# Nanobody design against a Kosakonia DUF7480 domain-containing protein

The site on this DUF7480 domain-containing protein from Kosakonia mixes nonpolar side chains with hydroxyl groups, charges of both signs and exposed backbone along its strands and loops. A binder has to cover the nonpolar patches while replacing the hydrogen bonds that the polar groups would otherwise make with water. All structures and binding effects described here come from a computational prediction, and none is measured.

Target sequence: MMKNAFALLLPLLLAGCPMGDRINMRIAQSTVVNNQLCVSVDKPDAREKILAVSVWDYSTTHYVYEKSYATAPQLLEPGKCISGLEAFAFKEGNKYNVSVRTGLRSYEARFAVSKQGNRLVVSALKN

Starting nanobody: DVQLVESGGGLVQPGGSLRLSCAASESISNILEMAWYRQGPGEQRELVAVIFFLGTTDYADSVKGRFTISRDNAKNMVYLLMSNLRPEDTAVYYCNRLASNPWGQGTQVTVSS

Folding the sequences together gives this model.
Amino acid sequence: MMKNAFALLLPLLLAGCPMGDRINMRIAQSTVVNNQLCVSVDKPDAREKILAVSVWDYSTTHYVYEKSYATAPQLLEPGKCISGLEAFAFKEGNKYNVSVRTGLRSYEARFAVSKQGNRLVVSALKN
Amino acid sequence: DVQLVESGGGLVQPGGSLRLSCAASESISNILEMAWYRQGPGEQRELVAVIFFLGTTDYADSVKGRFTISRDNAKNMVYLLMSNLRPEDTAVYYCNRLASNPWGQGTQVTVSS
Repeated sequence: MMKNAFALLLPLLLAGCPMGDRINMRIAQSTVVNNQLCVSVDKPDAREKILAVSVWDYSTTHYVYEKSYATAPQLLEPGKCISGLEAFAFKEGNKYNVSVRTGLRSYEARFAVSKQGNRLVVSALKN
Repeated sequence: DVQLVESGGGLVQPGGSLRLSCAASESISNILEMAWYRQGPGEQRELVAVIFFLGTTDYADSVKGRFTISRDNAKNMVYLLMSNLRPEDTAVYYCNRLASNPWGQGTQVTVSS
């Protein structure tokens, strides 16, 4: 039964949560657009809004960046790059978790950063 | 789920000050964000202030410059210092997270002469 295989893969998402901060979690996508890190969510709920974005650095086991939209929430549009990450410099060789927090849940993108020449490359981490 | 208990509300005159406290059932030192909300009579609950792990704060326009949110991880507490209070600040105040988490009982703040 192929549907059961998807259900068994979802529990692995919890292993990627930053230290002790548990929230209903789904996967966000990580890509590179215009040589910048792009995090996006394919299937948000209708009218779901972004309240905060944070970056966890696995090398320091610590949050290293946060940005609030809590008082001016932004619509979470399907497939669109989340704003606010442009101010954070993702380091080559590091692994990160980006959390997009809404009023309903968090969306987590886990990835490693590398470069090919001057081109930023992002590799999604398996849970 | 984090259990949260609000306290420190009361009756205060316009222009006065009050400090609200929020006691958490577990350590908040690992929690990304803590927030204060309020709900006035017949109104929807609204965000008042939020404080994040790295100390970033955000405030509703209606309270900016008058209210200060802080957290004391050693005491497992979140505070809301309210200054220059106005009658429209009258509400039940709740602390919570930005994501889904059960609401506490809240603490009533009444600003009236």

Residues are numbered sequentially along each chain, without an antibody numbering scheme. At the start, the binder's CDR2 lies along the target strand around Glu66, and CDR1 reaches target Met19 and Tyr63. Binder Glu33 and Arg97 form salt bridges with target Arg101 and Asp21, respectively. Every mutation is in the binder and is made on the parent, meaning the best design so far.

Variant 1. With leucine 32 to proline in CDR1 and phenylalanine 53 to alanine in CDR2, predicted binding is improved. Pro32 keeps the packing against target Tyr63 but gives up contact with target Ser54 and a backbone hydrogen bond to target Asp21. Ala53 loses target His62 while retaining Tyr63 and its backbone bond to Glu66. Binder Asn30 gains hydrogen bonds to the target backbone at Cys17 and Met19, so proline may favor a useful loop shape. This variant becomes the parent.

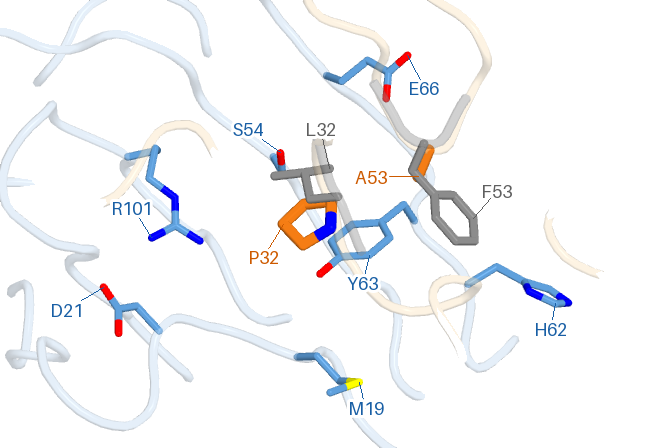
Leucine 32 to proline and phenylalanine 53 to alanine near target Asp21, Tyr63 and Glu66, with old side chains gray, new ones orange and target residues blue. These views use one predicted model apiece and draw its polar contacts as dashes; the text counts only contacts that most of the models share.

Variant 2. Leucine 54 to tryptophan in CDR2 and alanine 99 to phenylalanine in CDR3 give a much poorer predicted binder. Leu54 lies against target Tyr63 through Glu66, whereas Ala99 only grazes target Gly103. The variant cannot be placed reliably, so crowding by the large rings is only a possible cause.

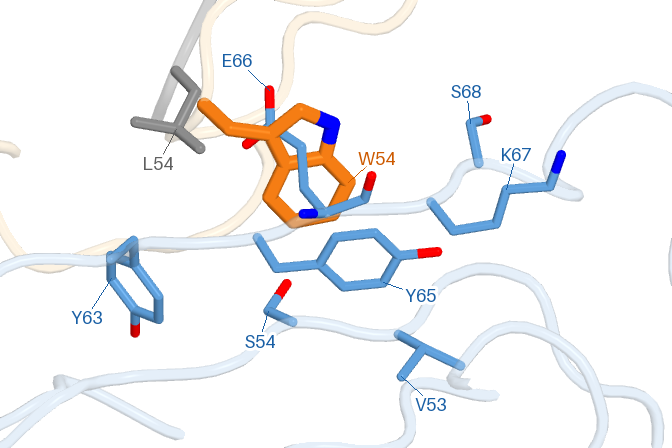
Leucine 54 to tryptophan, overlaid on the parent's pose, near target Tyr63, Tyr65 and Glu66.

Variant 3. Combining leucine 54 to tryptophan with tyrosine 59 to methionine greatly reduces predicted binding. Tyr59 hardly reaches target Thr71, and no dependable complex emerges. Tryptophan is common to this variant and the last, which points to a poor fit against the target strand.

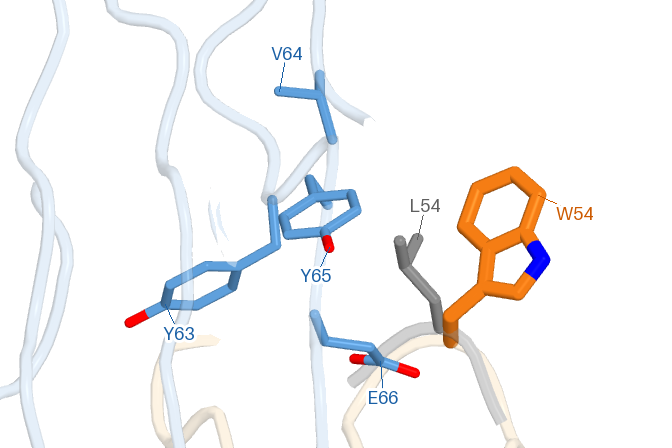
Leucine 54 to tryptophan on the parent's pose, beside target Tyr63 through Glu66.

Variant 4. After asparagine 30 to phenylalanine and alanine 53 to leucine, the nanobody is predicted to bind more weakly. In CDR1, Phe30 touches target Ala15 and Trp56, but Asn30's hydrogen bonds to target Ala15, Cys17, Met19 and Tyr63 are gone. Leu53 makes the same contacts as alanine, so the lost bonds are the likelier cause.

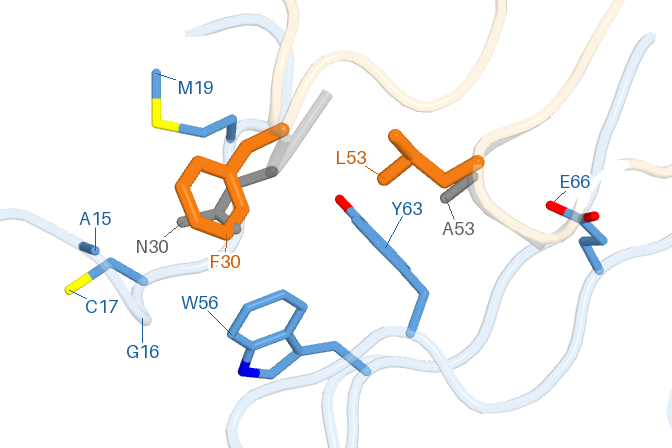
Asparagine 30 to phenylalanine and alanine 53 to leucine near target Cys17, Met19, Trp56 and Tyr63.

Variant 5. Leucine 54 to glutamate with leucine 98 to arginine is predicted to bind far worse. Leu98, in CDR3, rests against target Leu51 and Arg101. The binding mode is uncertain, but the parent's geometry would put each new charge near a like one, at target Glu66 and Arg101.

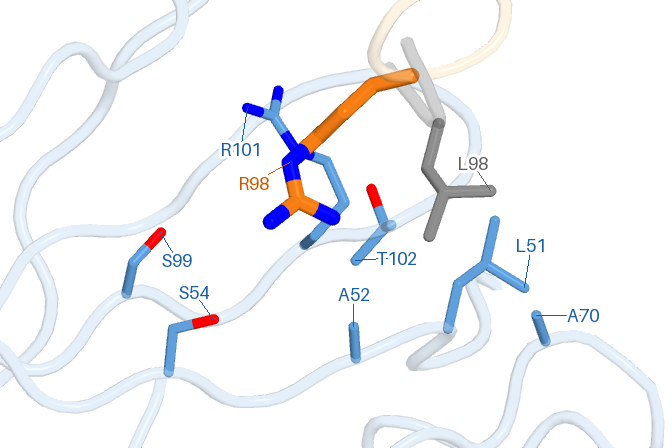
Leucine 98 to arginine, overlaid on the parent's pose, near target Leu51 and Arg101.

Variant 6. For leucine 54 to lysine and leucine 98 to glycine, predicted binding is sharply reduced, with no trustworthy placement. Lysine could in principle pair with target Glu66, so the loss of two nonpolar side chains may matter more than the sign of the charge.

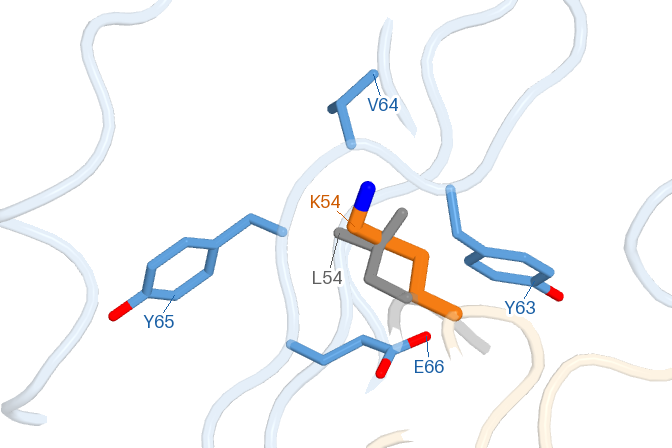
Leucine 54 to lysine beside target Tyr63 through Glu66.

Variant 7. Phenylalanine 52 to lysine and aspartate 58 to glycine, both in CDR2, make a far poorer predicted binder. Phe52 covers target Ala52, Glu66 and Ser68, while Asp58 hydrogen-bonds to target Ser68 and Thr71. The new contacts are unresolved, but glycine has no side chain to accept bonds from those hydroxyls.

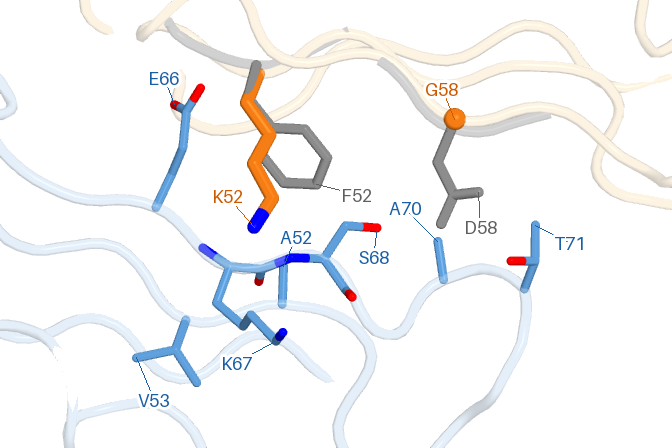
Phenylalanine 52 to lysine and aspartate 58 to glycine on the parent's pose, near target Glu66, Ser68 and Thr71.

Variant 8. With proline 32 to leucine and aspartate 58 to alanine, the design is predicted to bind much more weakly. Leu32 regains target Ser54, but Ala58 loses the hydrogen bonds to target Ser68 and Thr71. The binder shifts, and its Asn30 no longer bonds to target Cys17 and Met19. Either mutation could contribute.

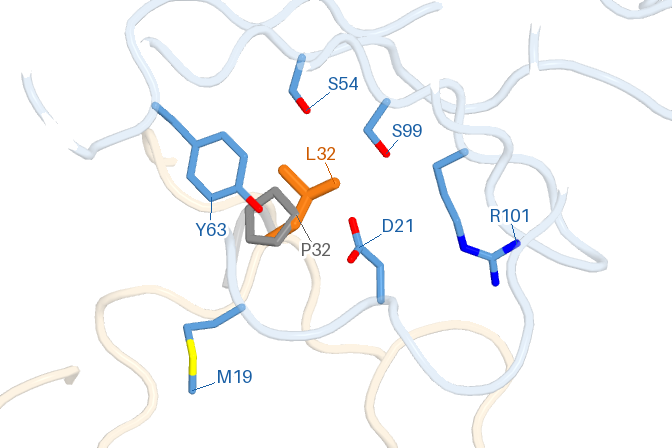
Proline 32 to leucine near target Met19, Ser54 and Tyr63.

Variant 9. Alanine 53 to glycine plus glycine 55 to leucine strongly reduces predicted binding. Both parent residues bond through their backbones to target Glu66, and the variant has no well-defined position. Moving the glycine may disturb the turn that presents these bonds.

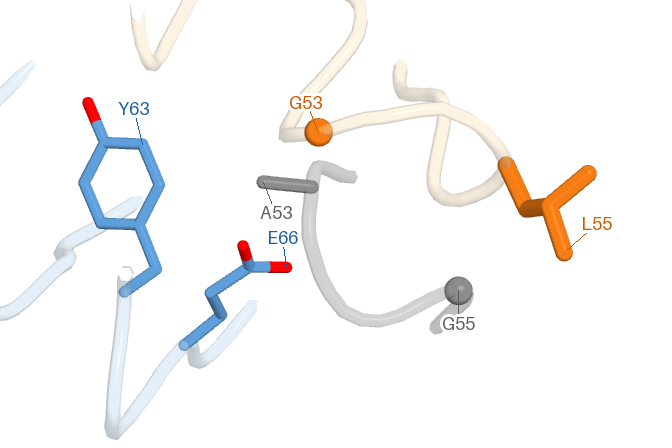
Alanine 53 to glycine and glycine 55 to leucine beside target Tyr63 and Glu66.

Variant 10. Leucine 54 to isoleucine and tyrosine 59 to phenylalanine leave predicted binding essentially unchanged. Ile54 preserves the contacts with target Tyr63 through Glu66, and Phe59 still only brushes target Thr71. A similarly sized aliphatic residue apparently serves at 54. The parent is retained.

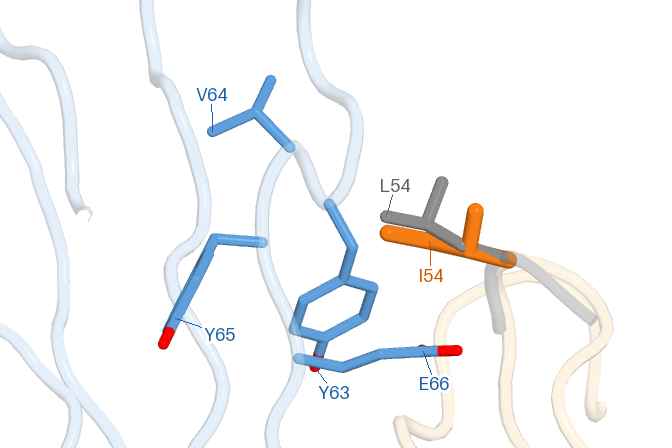
Leucine 54 to isoleucine beside target Tyr63 through Glu66.

Variant 11. Phenylalanine 52 to leucine with alanine 53 to arginine is predicted to bind more tightly. Leu52 trades target Ala52 for Lys67, and Arg53 adds a hydrogen bond to target Tyr63. Together with new packing elsewhere, these changes seem to outweigh the loss of binder Asn30's bonds to target Cys17 and Met19. Both mutations pass into the new parent.

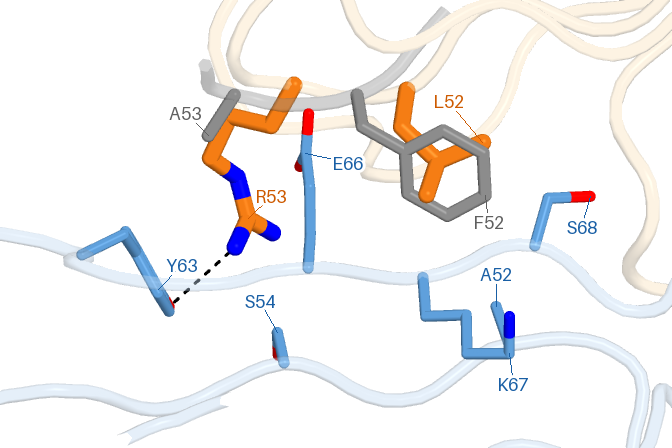
Phenylalanine 52 to leucine and alanine 53 to arginine near target Tyr63, Glu66 and Lys67.

Variant 12. Leucine 54 to lysine, aspartate 58 to serine and leucine 98 to tryptophan yield a much poorer predicted binder. They replace residues that pack against target Tyr63 and Leu51 and bond to target Ser68 and Thr71. With no reliable structure, their effects cannot be separated.

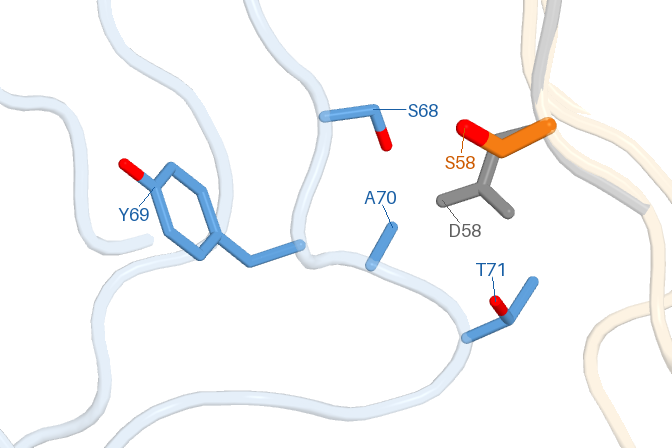
Aspartate 58 to serine, overlaid on the parent's pose, near target Ser68 through Thr71.

Variant 13. With leucine 52 to aspartate, leucine 54 to arginine and glycine 55 to tryptophan, predicted binding is greatly reduced. All three parent residues contact target Glu66, and no convincing complex forms. Lost packing, charge repulsion at Asp52 and a strained turn are all plausible.

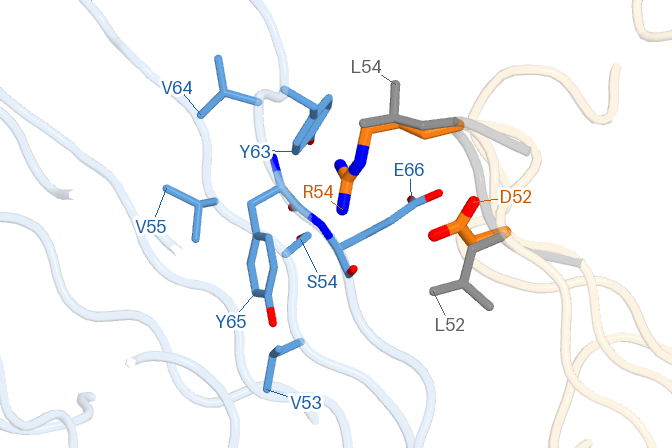
Leucine 54 to arginine and leucine 52 to aspartate on the parent's pose, near target Tyr63 and Glu66.

Variant 14. Proline 32 to lysine with glycine 55 to serine is predicted to bind worse. Pro32 leans on target Arg101, whereas Lys32 finds no stable partner, perhaps because the two positive charges repel. Ser55 loses glycine's backbone bond to target Glu66.

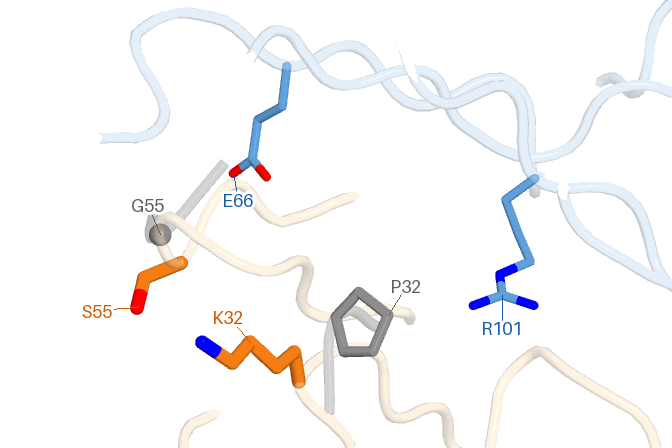
Proline 32 to lysine and glycine 55 to serine with target Glu66 and Arg101.

Variant 15. Aspartate 58 to valine and alanine 99 to proline reduce predicted binding severely and leave the placement uncertain. Valine cannot reproduce aspartate's hydrogen bonds to target Ser68, Ala70 and Thr71. Ala99 makes little contact, although proline could reshape CDR3.

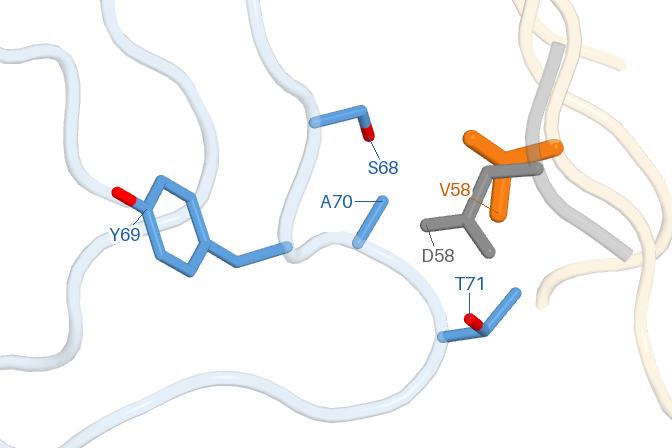
Aspartate 58 to valine beside target Ser68 through Thr71.

Variant 16. Carrying aspartate 58 to leucine and tyrosine 59 to arginine, the nanobody is predicted to bind far more weakly. Its contacts cannot be assigned. Since Tyr59 is peripheral, the likelier problem is a nonpolar Leu58 facing the hydroxyls of target Ser68 and Thr71.

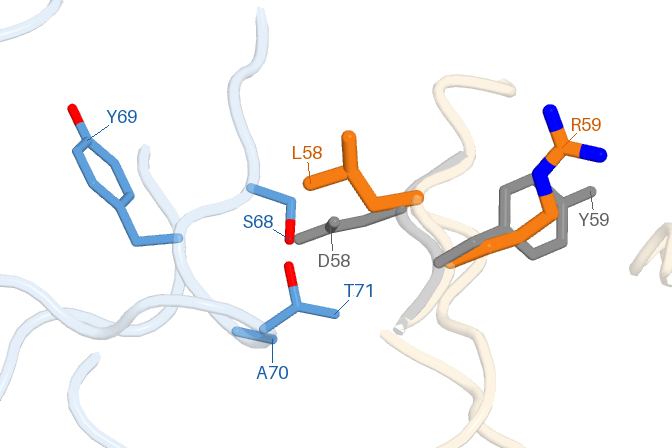
Aspartate 58 to leucine and tyrosine 59 to arginine on the parent's pose, near target Ser68 through Thr71.

Variant 17. Valine 50 to isoleucine, leucine 52 to valine and glycine 55 to arginine give a far poorer predicted binder, with no settled arrangement. Val50 sits at the fringe of target Ser68 and Ala70. The shorter Val52 may fail to cover target Glu66 through Ser68, and Arg55 may distort the turn.

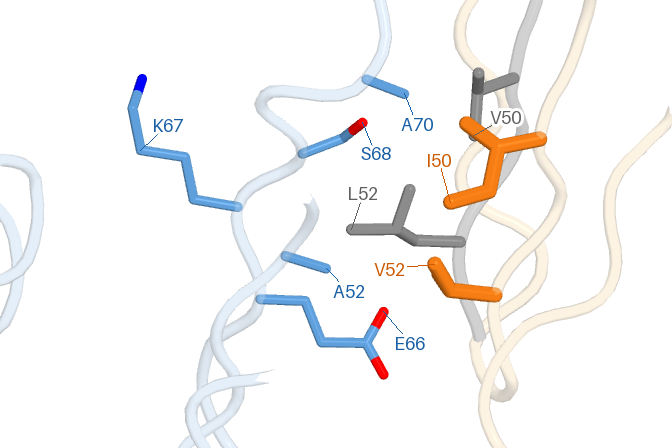
Leucine 52 to valine and valine 50 to isoleucine near target Glu66, Ser68 and Ala70.

Variant 18. With glutamate 33 to tyrosine, arginine 53 to alanine and serine 100 to alanine, predicted binding is improved. In CDR1, Tyr33 gives up the salt bridge to target Arg101 but still packs there, extends over target Val53 and Ser54, and hydrogen-bonds to target Ser54 and Ser99. Ala53 loses the hydrogen bond to target Tyr63, and Ala100 in CDR3 remains marginal. The binder shifts, and its Asn30 recovers the bonds to target Cys17 and Met19. Tyrosine is a plausible contributor, though it is not tested alone. All three mutations are kept.

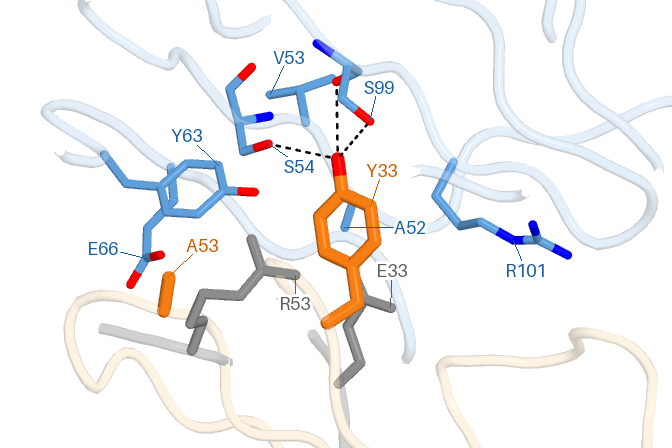
Glutamate 33 to tyrosine and arginine 53 to alanine near target Ser54, Tyr63, Ser99 and Arg101.

Variant 18 is the best design overall. It has a confidently modelled interface and is predicted to bind far better than the starting nanobody, from which it differs at Pro32, Tyr33, Leu52, Ala53 and Ala100.

Final sequence: DVQLVESGGGLVQPGGSLRLSCAASESISNIPYMAWYRQGPGEQRELVAVILALGTTDYADSVKGRFTISRDNAKNMVYLLMSNLRPEDTAVYYCNRLAANPWGQGTQVTVSS

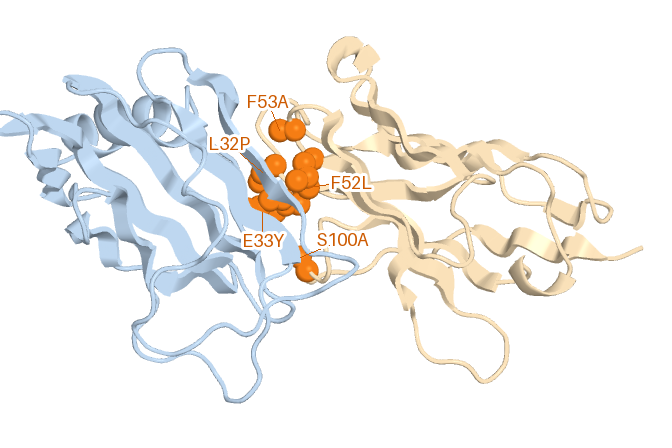
The final complex, with the target pale blue, the binder pale orange and side chains that differ from the start as orange spheres.

The predictions favor a binder whose CDR2 backbone, from residue 53 to 56, hydrogen-bonds to target Glu66. Around it they favor leucine at 52, leucine or isoleucine at 54, glycine at 55, and aspartate at 58 to meet target Ser68 and Thr71. Position 53 accommodates alanine or arginine. In CDR1, the preferred set is Asn30 for bonding to the target backbone, Pro32, and Tyr33 for combining ring packing with hydrogen bonds to target serines. In CDR3, Leu98 covers target Leu51 and Arg101.

Because every variant combines mutations, these preferences are inferences. The predictions weigh against charge or a bulky ring at 54, charge at 52, and replacing Asn30, Gly55, Asp58 or Leu98.